# Side-chain substitutions in a nanobody designed against a DUF1659 protein

The target is a DUF1659 domain-containing protein from Eubacteriales: MAVQAEVKSVKLQIKYLGEVVNGRQTYITKTYNRVKPNAQNQDIYDVGKIIAGLQTNPLYGISKSEDSGLSEA

The starting binder is a nanobody (VHH): QVQLVESGGGLVQAGGSLRLSCAASGYISDLYFMGWYRQAPGKERELVAGINFIFRTTYYADSVKGRFTISRDNAKNTVYLQMNSLKPEDTAVYYCAASDPEREEDLYWGQGTQVTVSS

Predicted complex (target, then binder):
């Protein structure tokens, strides 16, 4: 009786450094919905880096957001 | 807590060079970003050069490209800013900044080091 997770959706998030405003560093986050649930992490990372290289804000972070359902096997 | 200590600032004639150092100390997890910002009087801080250690990328502001080089000590949480062909417009307080996974959107800041470029 093992609990299993099934991936329902995957998002790619790319976070950039924005301008400093009133002494605080700001951030710009771009979210890409509808990533294939079976996409490999290396491919998601590589796509994120390519997208980041097509714009001028400094790359700060690339993350995957994954939503999964839990059930018994 | 991370502490950042800058050094290497000073007064230099236009066309000259300076090398800034920033050492991170204290409780340090894996840092993933370190950078140099500068603030001229009456202006906001601006990022002039940065290293993202996770993605192994560097950033330079357009105003310093080709003149400034950011680098990292391979063994330490220390970064350097080599500043060549300095211009009076580079006059500012230079701040080191760093982040880590535990501080998500906050940066650690150093105290700043003055760089003054005379004509």
């Amino acid at each position: 009786m093992a609990v299993q997770a099934e991936v329902k959706s995957v998002k790619l998030q790319i976070k950039y450094l924005g301008e400093v405003v009133n002494g605080r560093q700001t951030y710009i986050t771009k979210t890409y919905n509808r990533v294939k649930p079976n996409a490999q992490n290396q491919d998601i990372y590589d796509v994120g880096k390519i997208i980041a290289g097509l714009q001028t804000n400094p790359l700060y972070g690339i993350s995957k957001s994954e939503d999964s359902g839990l059930s018994e096997a | 807590q991370v502490q950042l200590v800058e050094s290497g600032g000073g007064l230099v004639q236009a066309g000259g060079s300076l090398r800034l150092s920033c050492a991170a100390s204290g409780y340090i997890s894996d840092l993933y970003f370190m950078g140099w910002y500068r603030q001229a009087p009456g202006k906001e801080r601006e990022l002039v050069a940065g290293i993202n250690f996770i993605f192994r990328t560097t950033y330079y502001a357009d105003s310093v490209k080709g003149r400034f080089t950011i680098s990292r000590d391979n063994a330490k949480n220390t970064v350097y800013l080599q500043m060549n062909s300095l211009k009076p417009e580079d006059t500012a307080v230079y701040y080191c900044a760093a982040s880590d996974p535990e501080r998500e959107e906050d940066l650690y800041w150093g105290q700043g080091t003055q760089v003054t470029v005379s004509s």

The site spans target strands bearing Leu17, Gln25, Tyr27 and Tyr60, a loop containing Pro58 and Leu59, and the helical residues Tyr45 and Lys49. The nanobody meets it with its framework and all three binding loops, CDR1 to CDR3. Numbering is sequential along each chain.

Nothing here is measured: both structures and outcomes are computational predictions. Each variant is built from and compared with the parent, the best design so far.

## p.Tyr32Ile

In CDR1, p.Tyr32Ile is predicted to stabilize the complex and is carried forward. Isoleucine rests against target Tyr60 as tyrosine does, so an aromatic ring seems unnecessary here. Some hydrogen bonds disappear elsewhere, and the contacts do not explain the gain.

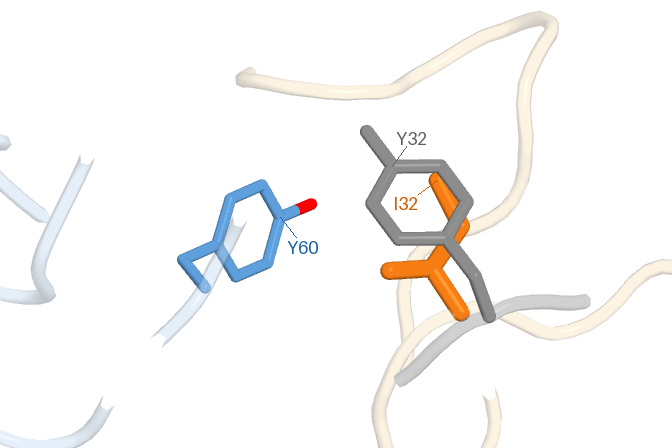
p.Tyr32Ile beside target Tyr60, with the old side chain gray, the new one orange and the target blue. Throughout, dashed lines are the polar contacts of just the one model drawn; some don't hold up in repeat predictions, and the text doesn't count them.

## p.Phe55Gly

Predicted affinity is lower with p.Phe55Gly in CDR2. The parent's ring lies against target Tyr45, Lys49, Leu59, Gly61 and Ile62, whereas glycine offers only a backbone hydrogen bond to Lys49. Uncovering this largely nonpolar patch is the likely cost.

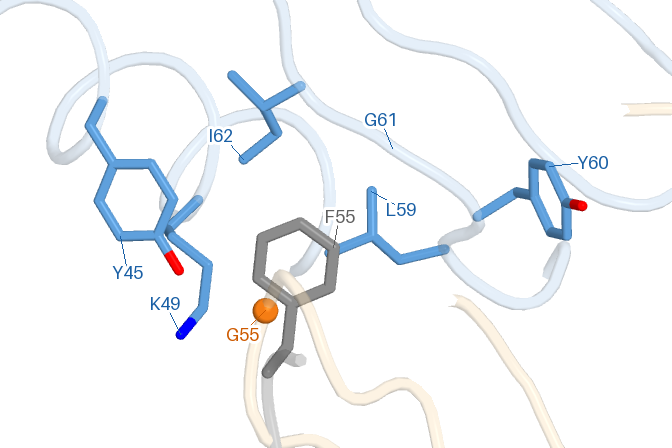
p.Phe55Gly with target Tyr45, Lys49 and Leu59 through Ile62.

## p.Phe33Ala and p.Ser99Asp

Combining p.Phe33Ala in CDR1 with p.Ser99Asp in CDR3 is predicted to be strongly deleterious. In the parent, Phe33 touches target Leu17 and Tyr60, and Ser99 hydrogen-bonds to that tyrosine. The variant cannot be placed reliably; the missing ring, the added charge or both could be responsible.

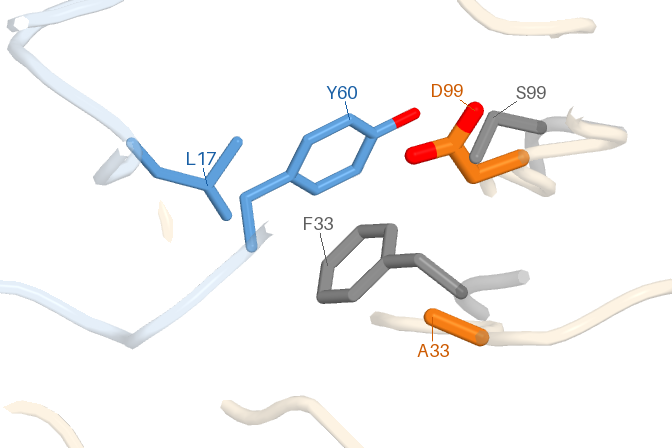
p.Phe33Ala and p.Ser99Asp overlaid on the parent's pose, near target Leu17 and Tyr60.

## p.Asn52Asp

The CDR2 substitution p.Asn52Asp is predicted to destabilize the complex severely, leaving its geometry uncertain. Asparagine hydrogen-bonds to the backbone of target Leu59 and Tyr60. Aspartate has a similar shape but lacks the amide donor, and its charge probably sits poorly beside backbone carbonyls.

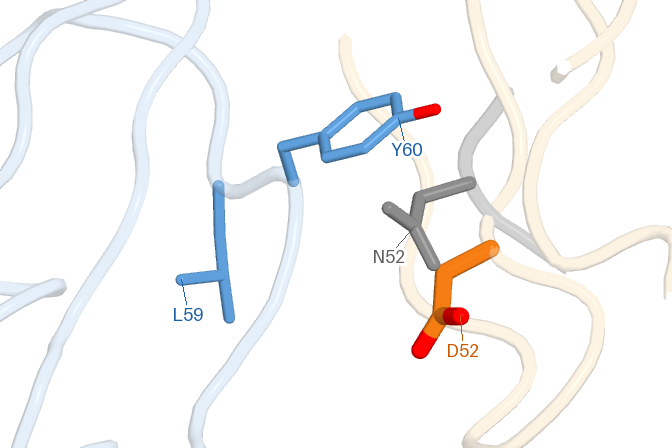
p.Asn52Asp beside target Leu59 and Tyr60.

## p.Asn52His

At the same position, p.Asn52His is predicted to be neutral, so the parent stays. Histidine loses the bond to target Leu59 but keeps the one to Tyr60's backbone and also leans against that residue, which may compensate.

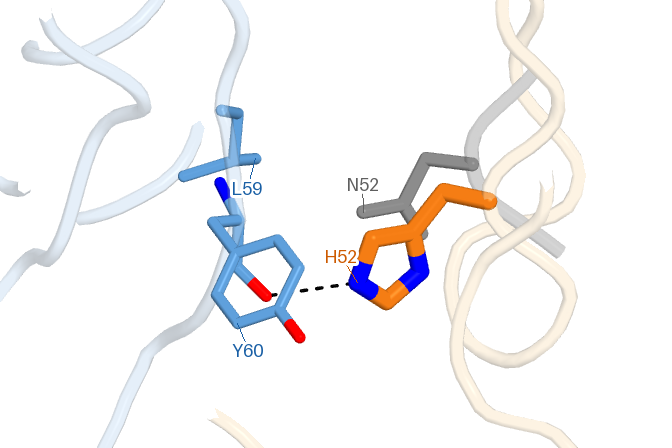
p.Asn52His beside target Leu59 and Tyr60.

## p.Asn52Thr and p.Ser99Thr

With p.Asn52Thr and p.Ser99Thr, predicted affinity is far lower, and no dependable arrangement emerges. Both original residues hydrogen-bond to target Tyr60. Threonine can form such bonds too, but its branched shape may disturb their geometry at either position.

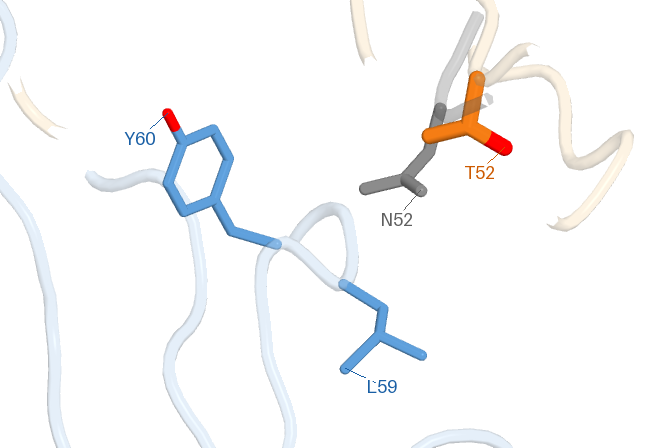
p.Asn52Thr overlaid on the parent's pose, near target Leu59 and Tyr60.

## p.Asn52Lys and p.Phe55Trp

The CDR2 pair p.Asn52Lys and p.Phe55Trp is predicted to be highly deleterious. A long cation replaces the amide facing the target backbone, and a larger ring replaces the one beside target Tyr45. Crowding is plausible, though the modelled complex is too uncertain to show it.

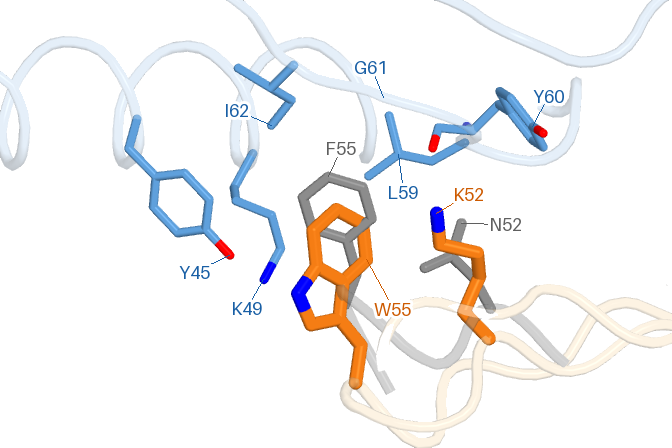
p.Asn52Lys and p.Phe55Trp on the parent's pose, near target Tyr45, Leu59 and Tyr60.

## p.Phe33Leu and p.Phe55Tyr

Together, p.Phe33Leu and p.Phe55Tyr are predicted to destabilize the complex greatly, with no credible placement. Leucine removes an aromatic face from target Leu17 and Tyr60, while tyrosine brings a hydroxyl toward the patch around target Leu59 and Ile62. Either could be at fault.

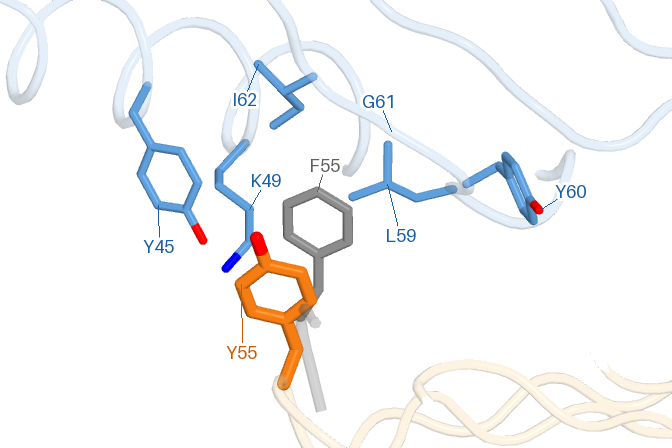
p.Phe55Tyr on the parent's pose, near target Tyr45, Leu59 and Ile62.

## p.Leu107Phe

Predicted affinity is essentially unchanged by p.Leu107Phe in CDR3, which is not kept. Leucine contacts target Gln25, and phenylalanine also reaches Tyr27 and Tyr60. Losses elsewhere, including binder Glu104's backbone bond to target Tyr60, may offset the wider coverage.

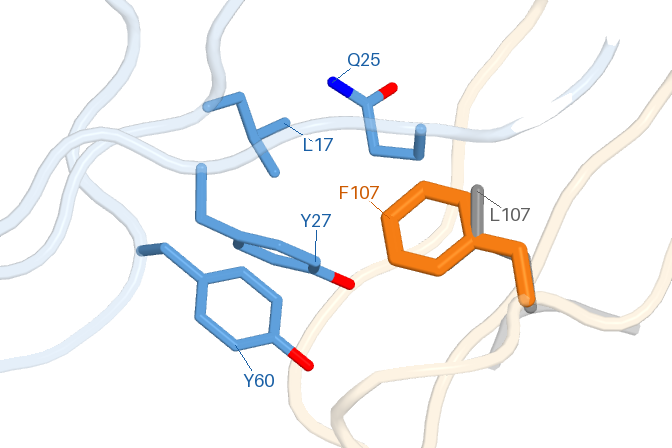
p.Leu107Phe among target Leu17, Gln25, Tyr27 and Tyr60.

## p.Asn52Ile and p.Phe55Ile

Introducing p.Asn52Ile with p.Phe55Ile is predicted to be neutral, and the parent stands. Binder Ile52 trades bonds to the target backbone for nonpolar contact with Tyr60, while binder Ile55 still touches target Tyr45 and Leu59. In this combination, both the amide and the ring appear dispensable.

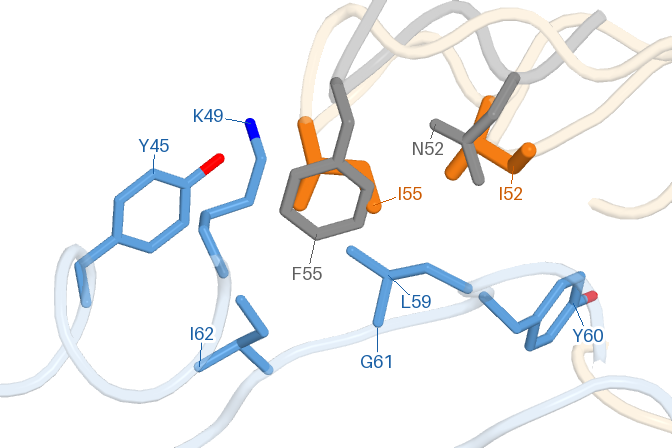
p.Asn52Ile and p.Phe55Ile with target Tyr45, Leu59 and Tyr60.

## p.Glu105Ser and p.Leu107Pro

In CDR3, p.Glu105Ser plus p.Leu107Pro gives much lower predicted affinity and no trustworthy structure. The parent's Glu105 forms a salt bridge with target Lys15 and touches Tyr27, while its Leu107 meets target Gln25. Serine removes the charge and proline may distort the loop, but their effects cannot be separated.

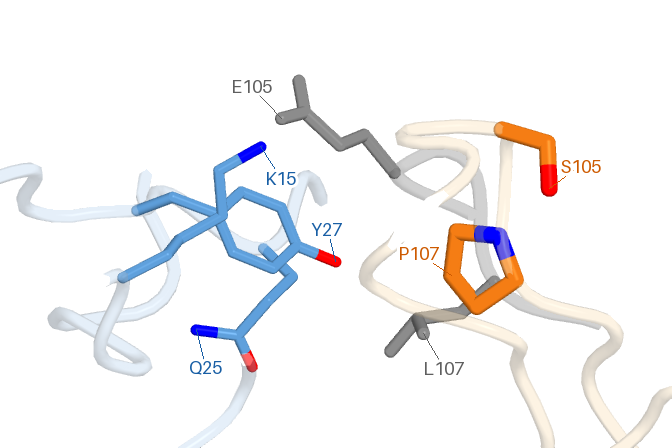
p.Glu105Ser and p.Leu107Pro on the parent's pose, near target Lys15, Gln25 and Tyr27.

## p.Tyr59Trp

The CDR2 substitution p.Tyr59Trp is predicted to be beneficial and joins Ile32 in the parent. Tryptophan preserves tyrosine's contact with target Pro58 and adds a hydrogen bond to the backbone of target Thr56. Its indole probably suits this loop by offering both a broad face for proline and an NH donor.

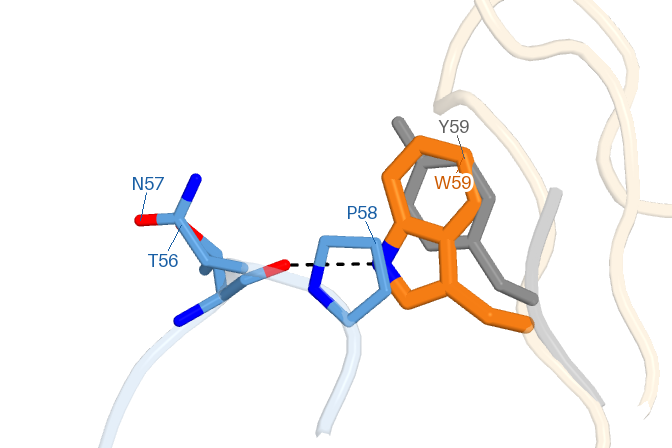
p.Tyr59Trp beside target Thr56, Asn57 and Pro58.

## p.Ser99Lys

Predicted affinity drops sharply with p.Ser99Lys. Lysine still touches target Tyr60 but loses serine's hydrogen bond to it. Binder Phe33 also loses that tyrosine, and binder Glu104 its salt bridge to target Lys15, suggesting that the long, charged side chain unsettles its neighbors.

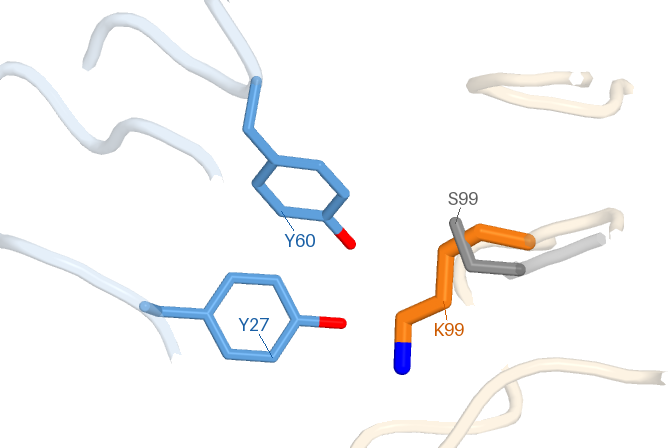
p.Ser99Lys with target Tyr27 and Tyr60.

## p.Ser99Thr

On its own, p.Ser99Thr is predicted to destabilize the complex. Threonine stays against target Tyr60, yet the hydrogen bond disappears. Its extra methyl group may keep the hydroxyl from pointing where serine's does.

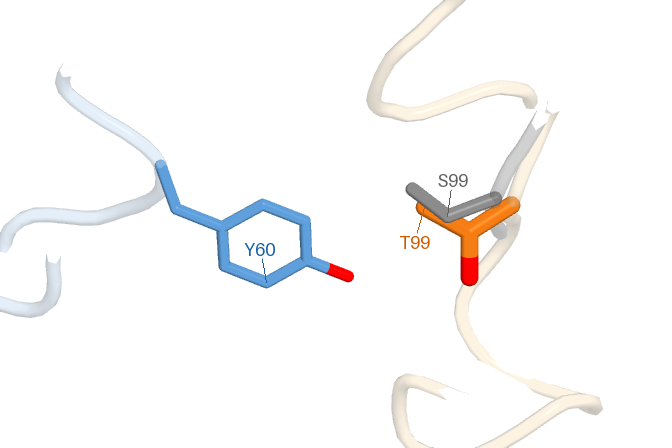
p.Ser99Thr beside target Tyr60.

## p.Phe55Val and p.Leu107Trp

Predicted affinity is higher with p.Phe55Val and p.Leu107Trp, and both pass into the parent. Valine keeps contact with target Tyr45 and Leu59, gives up Gly61 and Ile62, and bonds to Lys49 through its own backbone. Tryptophan extends beyond target Gln25 to Leu17, Tyr27 and Tyr60, hydrogen-bonding to Tyr27. The gain may come from either substitution or both.

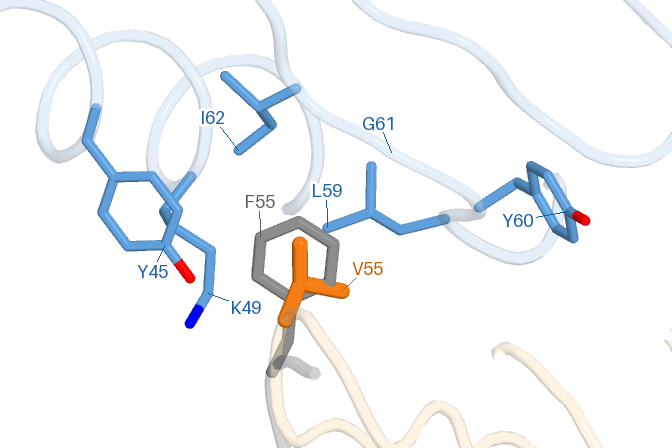
p.Phe55Val with target Tyr45, Lys49 and Leu59.

## p.Ile54Val and p.Ser99Tyr

Pairing p.Ile54Val in CDR2 with p.Ser99Tyr is predicted to be strongly deleterious. Binder residue 54 only grazes target Tyr45 in either form. The new tyrosine contacts target Tyr60 without serine's hydrogen bond, and binder Glu104 loses its hold there too. The earlier single substitutions make position 99 the likelier cause.

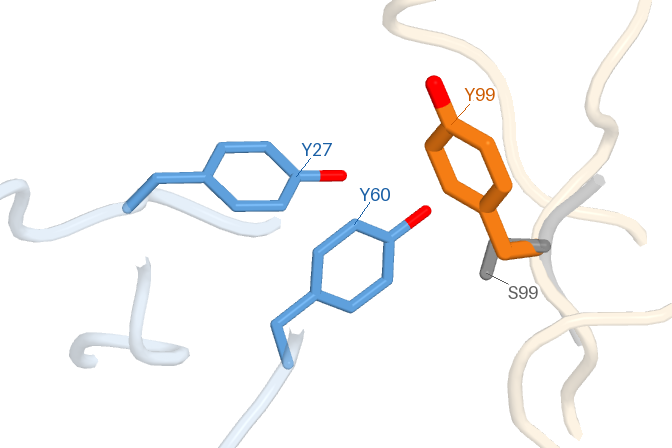
p.Ser99Tyr with target Tyr27 and Tyr60.

## p.Asn52Phe and p.Asp106Trp

A large destabilization is predicted for p.Asn52Phe with p.Asp106Trp, and the binding mode is unresolved. Phenylalanine cannot reproduce asparagine's bonds to the target backbone, while tryptophan replaces a CDR3 aspartate that just brushes target Arg24. Either bulky ring might be hard to accommodate.

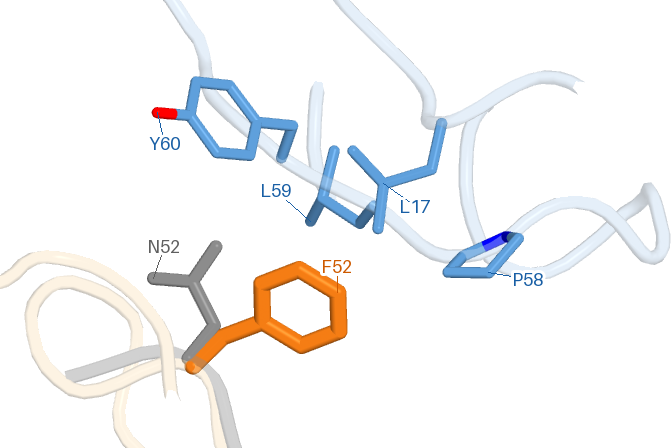
p.Asn52Phe on the parent's pose, near target Leu17, Pro58, Leu59 and Tyr60.

## p.Trp107Phe

In CDR3, p.Trp107Phe is predicted to be neutral, so tryptophan stays. Phenylalanine retains only target Gln25, losing Leu17, Tyr27 and Tyr60. The contacts do not explain this tolerance, which suggests that the earlier paired gain does not depend on tryptophan's extra reach.

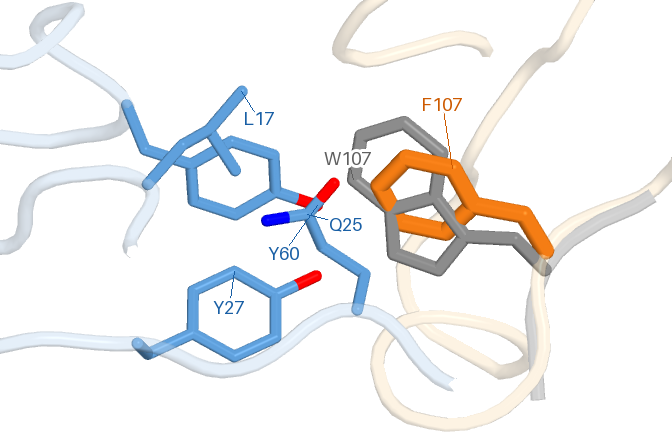
p.Trp107Phe among target Leu17, Gln25, Tyr27 and Tyr60.

## What this target wants from a binder

The best design carries p.Tyr32Ile, p.Phe55Val, p.Tyr59Trp and p.Leu107Trp, and its predicted affinity is far higher than the starting nanobody's.

Its sequence is: QVQLVESGGGLVQAGGSLRLSCAASGYISDLIFMGWYRQAPGKERELVAGINFIVRTTWYADSVKGRFTISRDNAKNTVYLQMNSLKPEDTAVYYCAASDPEREEDWYWGQGTQVTVSS

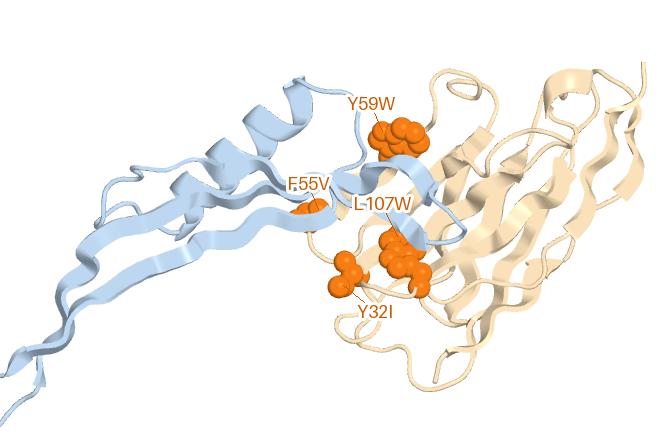
The final complex, with the target pale blue, the binder pale orange and the substituted side chains as orange spheres.

The predictions favor surrounding target Tyr60 with nonpolar contacts from binder Ile32 and Phe33 and hydrogen bonds from binder Asn52, Ser99 and Glu104. Position 99 appears to need serine's small size and hydroxyl, since even threonine fares worse. Position 52 is more flexible, accepting histidine or, alongside Ile55, isoleucine.

Around that center, they favor tryptophan at binder position 59 against target Pro58, and a hydrophobic side chain at 55 against target Tyr45 and Leu59. Valine serves well there when paired with an aromatic residue at binder position 107, either tryptophan or phenylalanine. Framework Tyr37 and Leu47 also contribute contacts but remain untested.

The modelled outcomes argue against aspartate at binder position 52, glycine at 55 and larger side chains at 99. Replacing binder Phe33, or combining Ser105 with Pro107, also looks risky, although that evidence comes only from paired substitutions.